The binder covered a patch on a eukaryotic KOW domain-containing protein where a short helix, a strand and several loops come together. Isoleucines, a tyrosine, a valine and a histidine offered surfaces for packing, with charged and polar side chains around them.

Target sequence: MAKVSASVPADVSSSRRKSRKAHFSAPSSIRRDIMSAPLSKELREKYNVRSIPIRKDDEVQIVRGLNKDKEGKVTSVYRLKYVIHVERVTREKATGASVPLGIHPSNVVITKLKLDKDRENILARIKAGREQAAKSKGKAAA

The starting design, a 73-residue minibinder, met this patch with two helices and a loop.

Starting sequence: HEEENEEESEATVRHFVRLFRRIRDRWRRENGDSEETREEFRRILREILAMFAEEGQLSAEQVREIIRRVLSQ

The two are predicted to dock like this:
């Protein structure tokens, strides 16, 4: 049964608002997922977070491609191009000049997080979301 | 040399197919499974992969293959 929002009781008005403006031009949720990188196992255990939008100054290890196993600090994040640049990860031009190589975030693993207030807020939000999900499943009466 | 490139090329294709299938499935869960939702995802996928090609991360052939595999499921 393909249920359109108009017949579903609880969410009709919310669904109508969303469907009225079908925005096909790069939804931020998809872009955020593409620009996220997985955390190392140690970091996943420490923060209870599997992945996070990548950020300048995170330390990463490349896990796919010709530069596999190289490590470095993220020097630039290009959201419109879906790439990052990693310290010391370059290619040579025909002229001999070294230029940064674009790496897709899904091809790296974050080994050290750059922490500041913004990043701590993001981590706290993710952690709170996991705690809310646990409460909803375990204790509906509390 | 060329054999290594072909294996890395296929591994890269498989990696991105896996990634975009997961994103597709999440998109469908959040927005429903309709012709409109499928069309919307196709446009988004093509836009993203065109940028990957422009940045030299993927060849035109790899882009076509990823699109075929993601959209055939």
């Amino acid at each position: 049964m393909a249920k359109v929002s108009a017949s579903v009781p609880a969410d009709v008005s919310s669904s109508r608002r969303k469907s009225r403006k079908a925005h096909f031009s790069a939804p931020s949720s998809i872009r955020r997922d593409i620009m996220s990188a997985p955390l190392s196992k140690e970091l996943r255990e420490k923060y209870n977070v599997r992945s996070i939008p990548i950020r300048k100054d995170d330390e990463v290890q490349i896990v796919r491609g010709l530069n596999k196993d190289k490590e470095g600090k993220v020097t630039s994040v290009y959201r419109l191009k879906y790439v990052i640049h990693v310290e010391r990860v370059t290619r040579e031009k025909a002229t001999g000049a070294s230029v940064p190589l674009g790496i897709h975030p899904s091809n790296v693993v974050i080994t050290k997080l750059k922490l500041d207030k913004d990043r701590e807020n993001i981590l706290a939000r993710i952690k709170a979301g996991r705690e809310q999900a646990a409460k909803s499943k375990g204790k509906a009466a509390a | 040399h060329e054999e290594e490139n072909e294996e890395e090329s296929e591994a890269t294709v498989r990696h991105f197919v896996r990634l975009f299938r997961r994103i597709r499935d999440r998109w469908r869960r959040e927005n429903g499974d309709s012709e409109e939702t499928r069309e919307e995802f196709r446009r988004i996928l093509r836009e993203i992969l065109a940028m990957f090609a422009e940045e030299g991360q993927l060849s035109a052939e790899q882009v076509r293959e990823i699109i075929r595999r993601v959209l055939s499921q």

All structures and binding effects described here were inferred by computation, not observed in experiments. A script chose the mutations, and each candidate was built on and compared with the working design, meaning the best binder up to that point.

## Candidate 1: Phe20Trp

Phe20, on the binder's first helix, rested against the target's Ile34. Enlarging it to tryptophan lowered predicted affinity. The new ring still reached Ile34 but found no additional partner, so its extra bulk may simply have fitted less well.

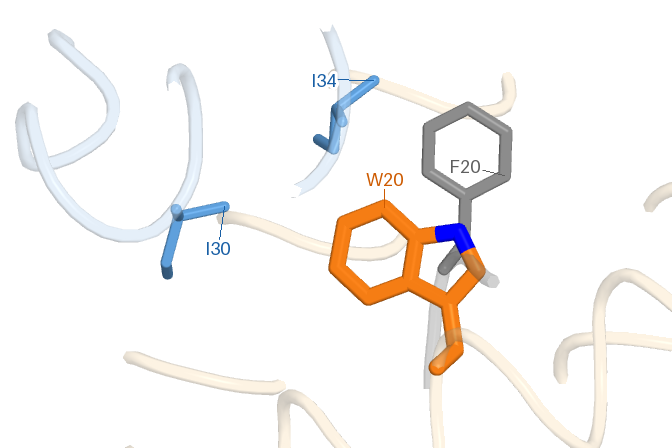
Phe20Trp beside the target's Ile30 and Ile34, with the old side chain in gray, the new one in orange and target residues in blue. Here and below, any dashes link polar atoms that lie close in one sampled model; only those that persist from model to model count as bonds in the text.

## Candidate 2: Glu55Ala

On the binder's second helix, Glu55 lay against the target's Lys81 and Val83 and formed a salt bridge with the lysine. With alanine there, computed binding went down sharply. No reliable bound arrangement emerged, perhaps because a methyl group offers neither the reach nor the polarity to engage Lys81.

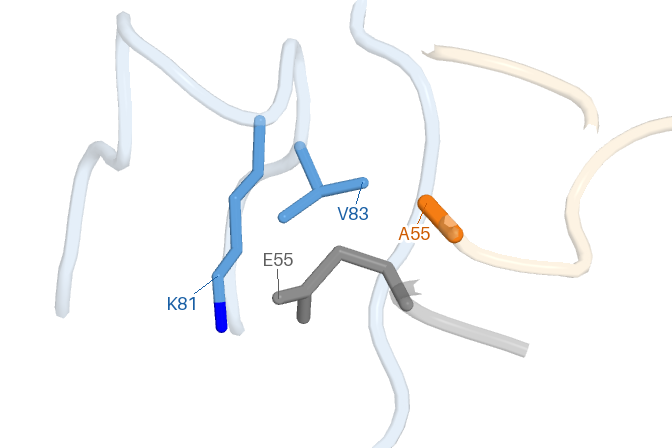
Glu55Ala with the target's Lys81 and Val83.

## Candidate 3: Phe16Trp + Glu40Arg

The binder's Phe16 leaned on the target's His104, while its Glu40 only grazed the target's His23. Changing both was predicted to destabilize the complex. Trp16 kept the histidine contact and Arg40 had no consistent partner, leaving it unclear whether the larger ring, the reversed charge or both were responsible.

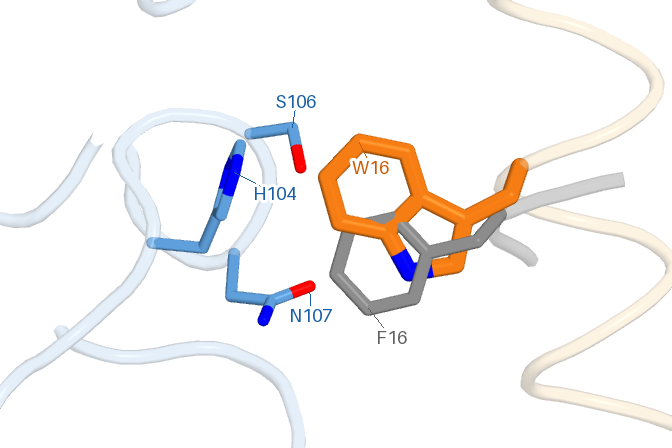
Phe16Trp near the target's His104, Ser106 and Asn107.

## Candidate 4: Phe52Tyr

This mutation added a hydroxyl to the binder's Phe52, a second-helix residue nestled against the target's Tyr82 and His104. Predicted affinity was far lower, and the binder could not be placed with confidence. A hydroxyl is costly to bury without a hydrogen-bond partner, which could explain so large an effect from so small a change.

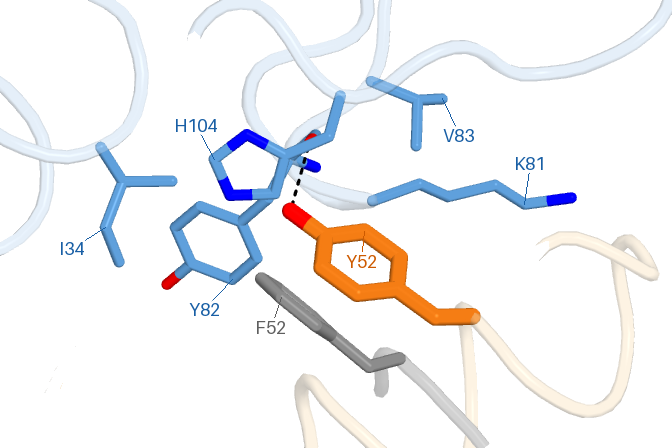
Phe52Tyr among the target's Ile34, Tyr82 and His104.

## Candidate 5: Phe16Thr

Threonine replaced the binder's Phe16, whose ring touched the target's His104. Computed binding went down. The shorter side chain made no lasting contact with the target, suggesting that this position needed enough reach to meet the histidine.

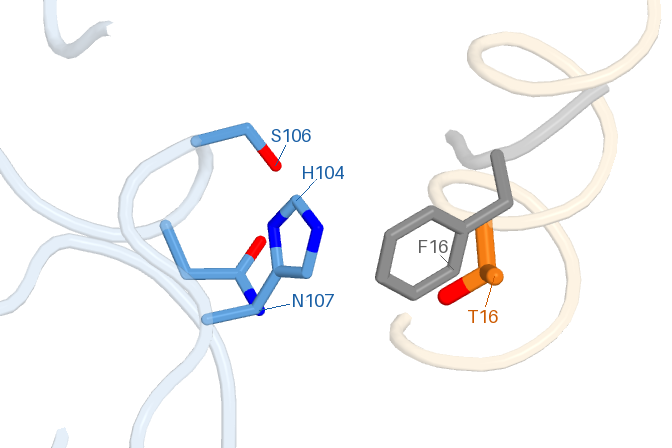
Phe16Thr alongside the target's His104, Ser106 and Asn107.

## Candidate 6: Leu19Met

Leu19, on the binder's first helix, just brushed the target's His104 and Ser106. Methionine left predicted affinity essentially unchanged and was not kept. It did settle against His104, but the binder's Arg26 also came near the target's Arg32, so better packing may have been offset by repulsion between positive charges.

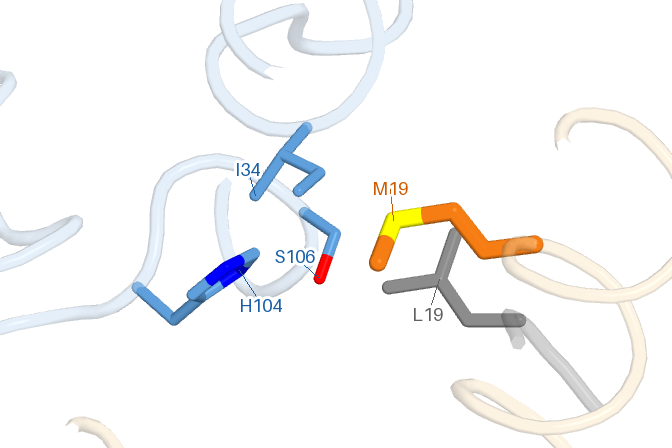
Leu19Met with the target's Ile34, His104 and Ser106.

## Candidate 7: Arg26Gln

The binder's Arg26 formed a salt bridge from the first helix to the target's Asp33. Substituting neutral glutamine was predicted to destabilize the complex severely. The bound position became uncertain, and a likely reading is that the charge pair had helped anchor this end of the helix.

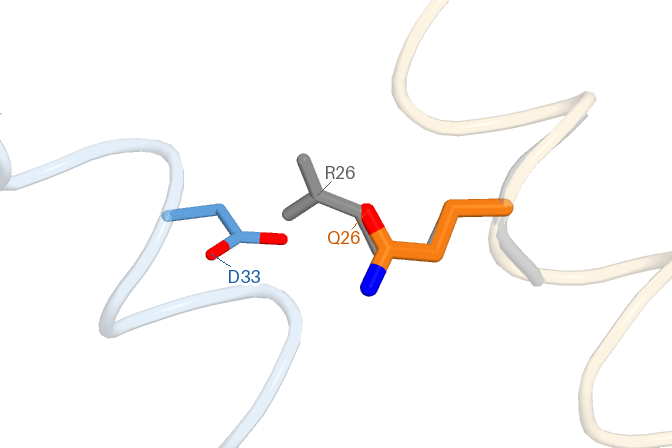
Arg26Gln near the target's Asp33, with the variant laid onto the earlier design's pose.

## Candidate 8: Glu40Asn + Arg43Ile

Two charged residues on the binder's second helix were replaced: Glu40, which skimmed the target's His23, and Arg43, which had no regular target partner. Predicted affinity came out lower. The binder shifted, with Asn40 faintly touching the target's Ser19 and Ile43 the target's Ser15. The shift may have been unfavorable, but neither mutation can be singled out.

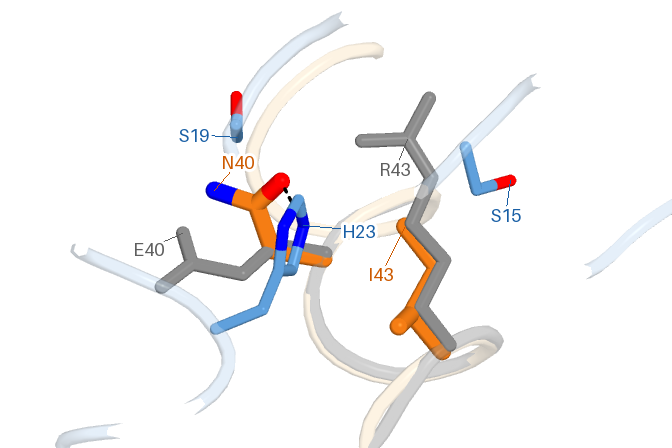
Glu40Asn + Arg43Ile with the target's Ser15, Ser19 and His23, the old binder laid onto the new pose.

## Candidate 9: Met51Leu

Met51 stretched from the binder's second helix across the target's Lys81 and Tyr82. When it became leucine, computed binding went down, so the starting sequence remained the working design. Leucine held on to Tyr82 but lost Lys81, probably because its shorter, branched side chain could not span both.

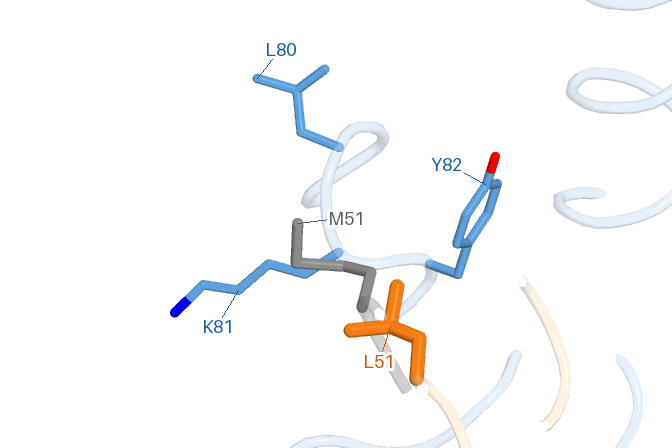
Met51Leu beside the target's Leu80, Lys81 and Tyr82.

## Candidate 10: Gln57Ile

In a binder loop, Gln57 made a hydrogen bond to the backbone of the target's His104. Isoleucine was predicted to stabilize the complex, and this candidate became the working design. Ile57 packed against the target's Val83 and His104, suggesting that nonpolar contact was worth more here than a hydrogen bond that water could also supply. The gain came even though the binder's Arg26 drew close to the target's Arg32.

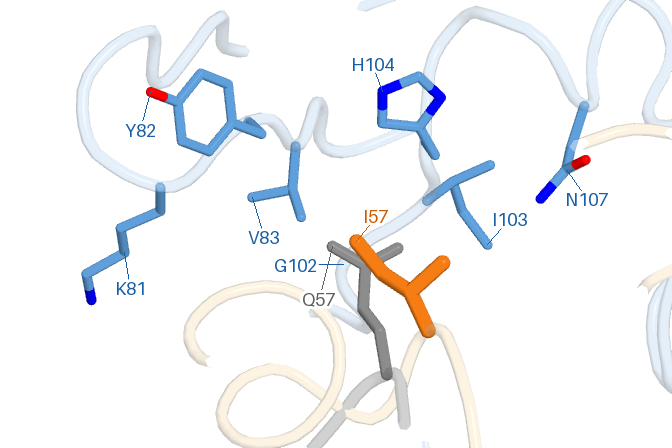
Gln57Ile with nearby target residues, including Tyr82, Val83 and His104.

## Candidate 11: Phe52Lys

Lysine took the place of the binder's Phe52, which sat against the target's Tyr82 and His104. Computed binding fell steeply, and no convincing model of the complex resulted. The mutation probably both removed aromatic packing and put a charge where water could not easily reach it.

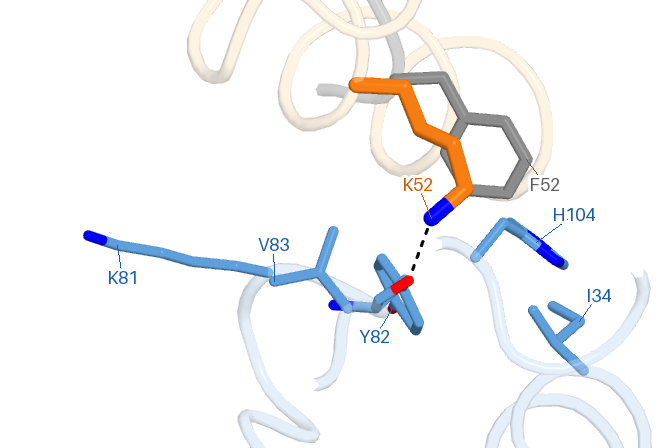
Phe52Lys amid the target's Ile34, Tyr82 and His104.

## Candidate 12: His15Ala + Trp27Val

The binder's His15 packed against and hydrogen-bonded to the target's Arg64 and Ser106. Farther along the same helix, Trp27 covered the target's Pro27 and Ile30. With both shortened, predicted affinity was much lower. The binder had no well-defined placement, which could reflect the lost hydrogen bonds, the lost ring surface or both.

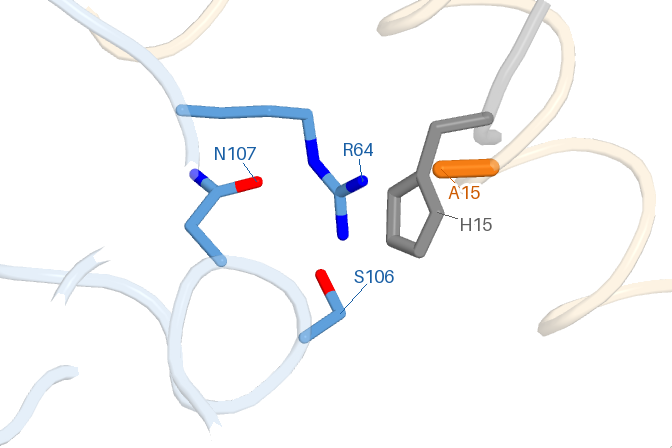
His15Ala with the target's Arg64, Ser106 and Asn107.

## Candidate 13: Phe16Ala + Ile23Trp

This pair shrank the binder's Phe16, which touched the target's His104, and enlarged its Ile23, which fitted against the target's Ile30, Asp33 and Ile34. The combination was predicted to destabilize the complex greatly, and it gave no dependable bound structure. Alanine probably fell short of the histidine, as threonine had, and tryptophan may have crowded the target's helix, though the two effects were not separated.

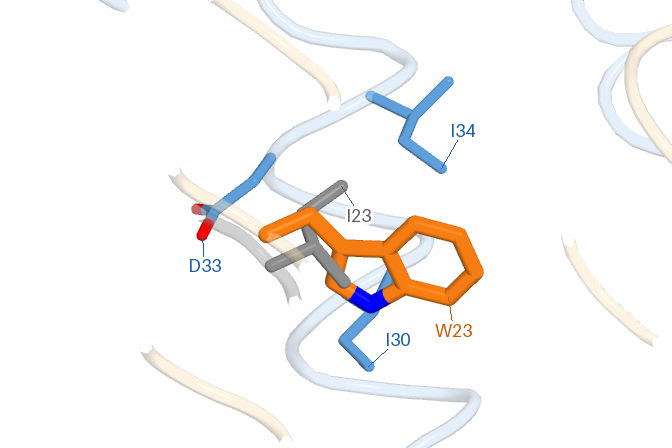
Ile23Trp facing the target's Ile30, Asp33 and Ile34.

## Candidate 14: Ile48Val + Glu55Asn

On the binder's second helix, Ile48 contacted the target's Ile34 and Tyr82. The binder's Glu55 still lay against the target's Lys81 and Val83, by now without the salt bridge. Computed binding went up, and both mutations joined Gln57Ile in the working design.

Val48 kept the same partners, Asn55 retained only Lys81, and the binder's Ile57 gained contact with the target's Tyr82. Smaller side chains may have let this region settle better, although neither mutation can take the credit alone. A negative charge at position 55 was evidently dispensable in this setting.

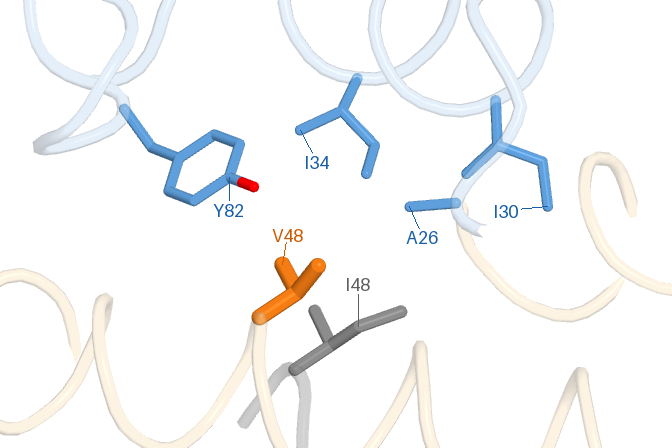
Ile48Val with the target's Ala26, Ile30, Ile34 and Tyr82.

## Candidate 15: Phe52Arg

The binder's Phe52 now touched the target's Ile34 as well as Tyr82 and His104. Arginine in its place gave far lower predicted affinity, with no trustworthy binding arrangement. Although arginine can stack on rings, it fared like tyrosine and lysine, pointing to a site that tolerated added polarity poorly.

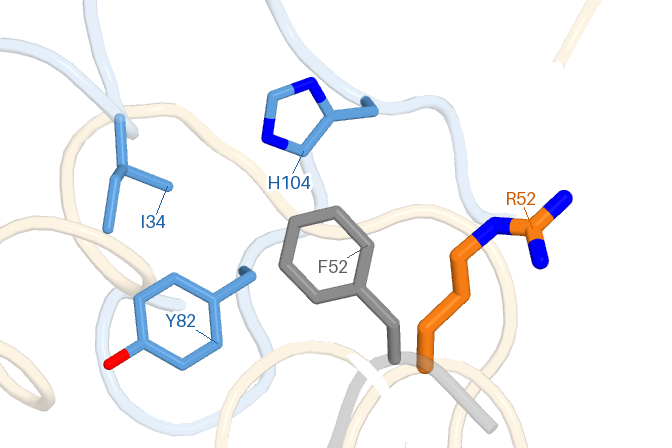
Phe52Arg near the target's Ile34, Tyr82 and His104, with the variant laid onto the earlier design's pose.

## Candidate 16: Val48Ala

The binder's Val48, in contact with the target's Ile34 and Tyr82, was trimmed to alanine. This was predicted to stabilize the complex, and the mutation was kept.

Ala48 touched only Tyr82. The binder's Phe52 also lost the target's Ile34, and its Ile57 lost the target's Tyr82 and His104. In exchange, the target's Arg31 gained packing from the binder's Ile44 and a salt bridge with the binder's Glu47, though it also came near the binder's like-charged Arg43. Alanine, which is small and favors helices, plausibly let the second helix lean toward Arg31.

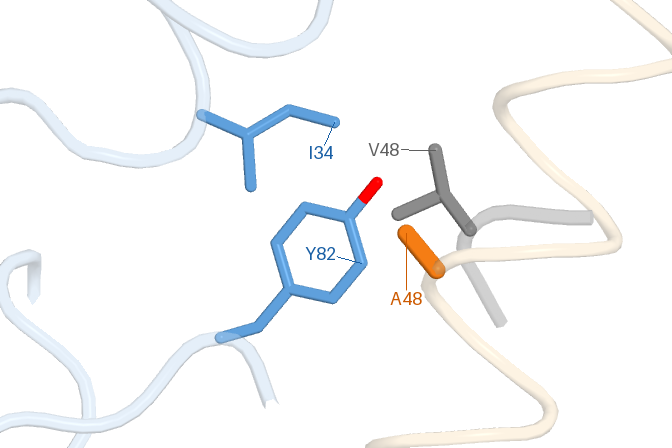
Val48Ala beside the target's Ile34 and Tyr82.

## The resulting design

The best design overall was candidate 16, carrying Ile48Ala + Glu55Asn + Gln57Ile relative to the start. Its predicted affinity was far higher than the starting design's, and its interface was modelled with confidence.

Final sequence: HEEENEEESEATVRHFVRLFRRIRDRWRRENGDSEETREEFRRILREALAMFAENGILSAEQVREIIRRVLSQ

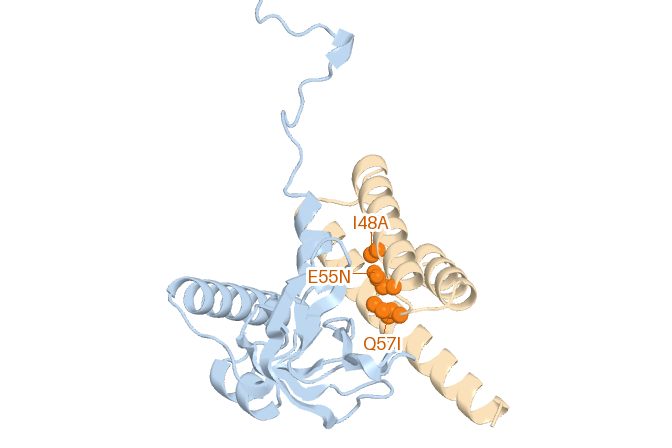
The whole final complex, with the target in pale blue, the binder in pale orange and the side chains that differ from the start as orange spheres.

## What this target wants from a binder

On the binder's first helix, the predictions favored keeping a hydrogen-bonding His15 near the target's Ser106 and Asn107, phenylalanines at 16 and 20 against the target's His104 and Ile34, and a positive Arg26 opposite the target's Asp33. The binder's Ile23 and Trp27 supplied nonpolar cover for the target's Ile30, though they, like His15, were changed only in pairs.

On the second helix, the clearest preference was for the nonpolar ring of Phe52 against the target's Tyr82 and His104, with a long, flexible Met51 beside it. The predictions also favored a small residue at binder position 48 and, at 55, one able to engage the target's Lys81, as asparagine finally did by hydrogen-bonding to its backbone. Isoleucine was preferred to glutamine at 57, although its target contacts did not persist in the final model.

The changes to avoid, by these predictions, were a hydroxyl or positive charge at binder position 52, loss of the charge at 26, alanine at 55, shorter side chains at 16 or 51, and a larger ring at 20.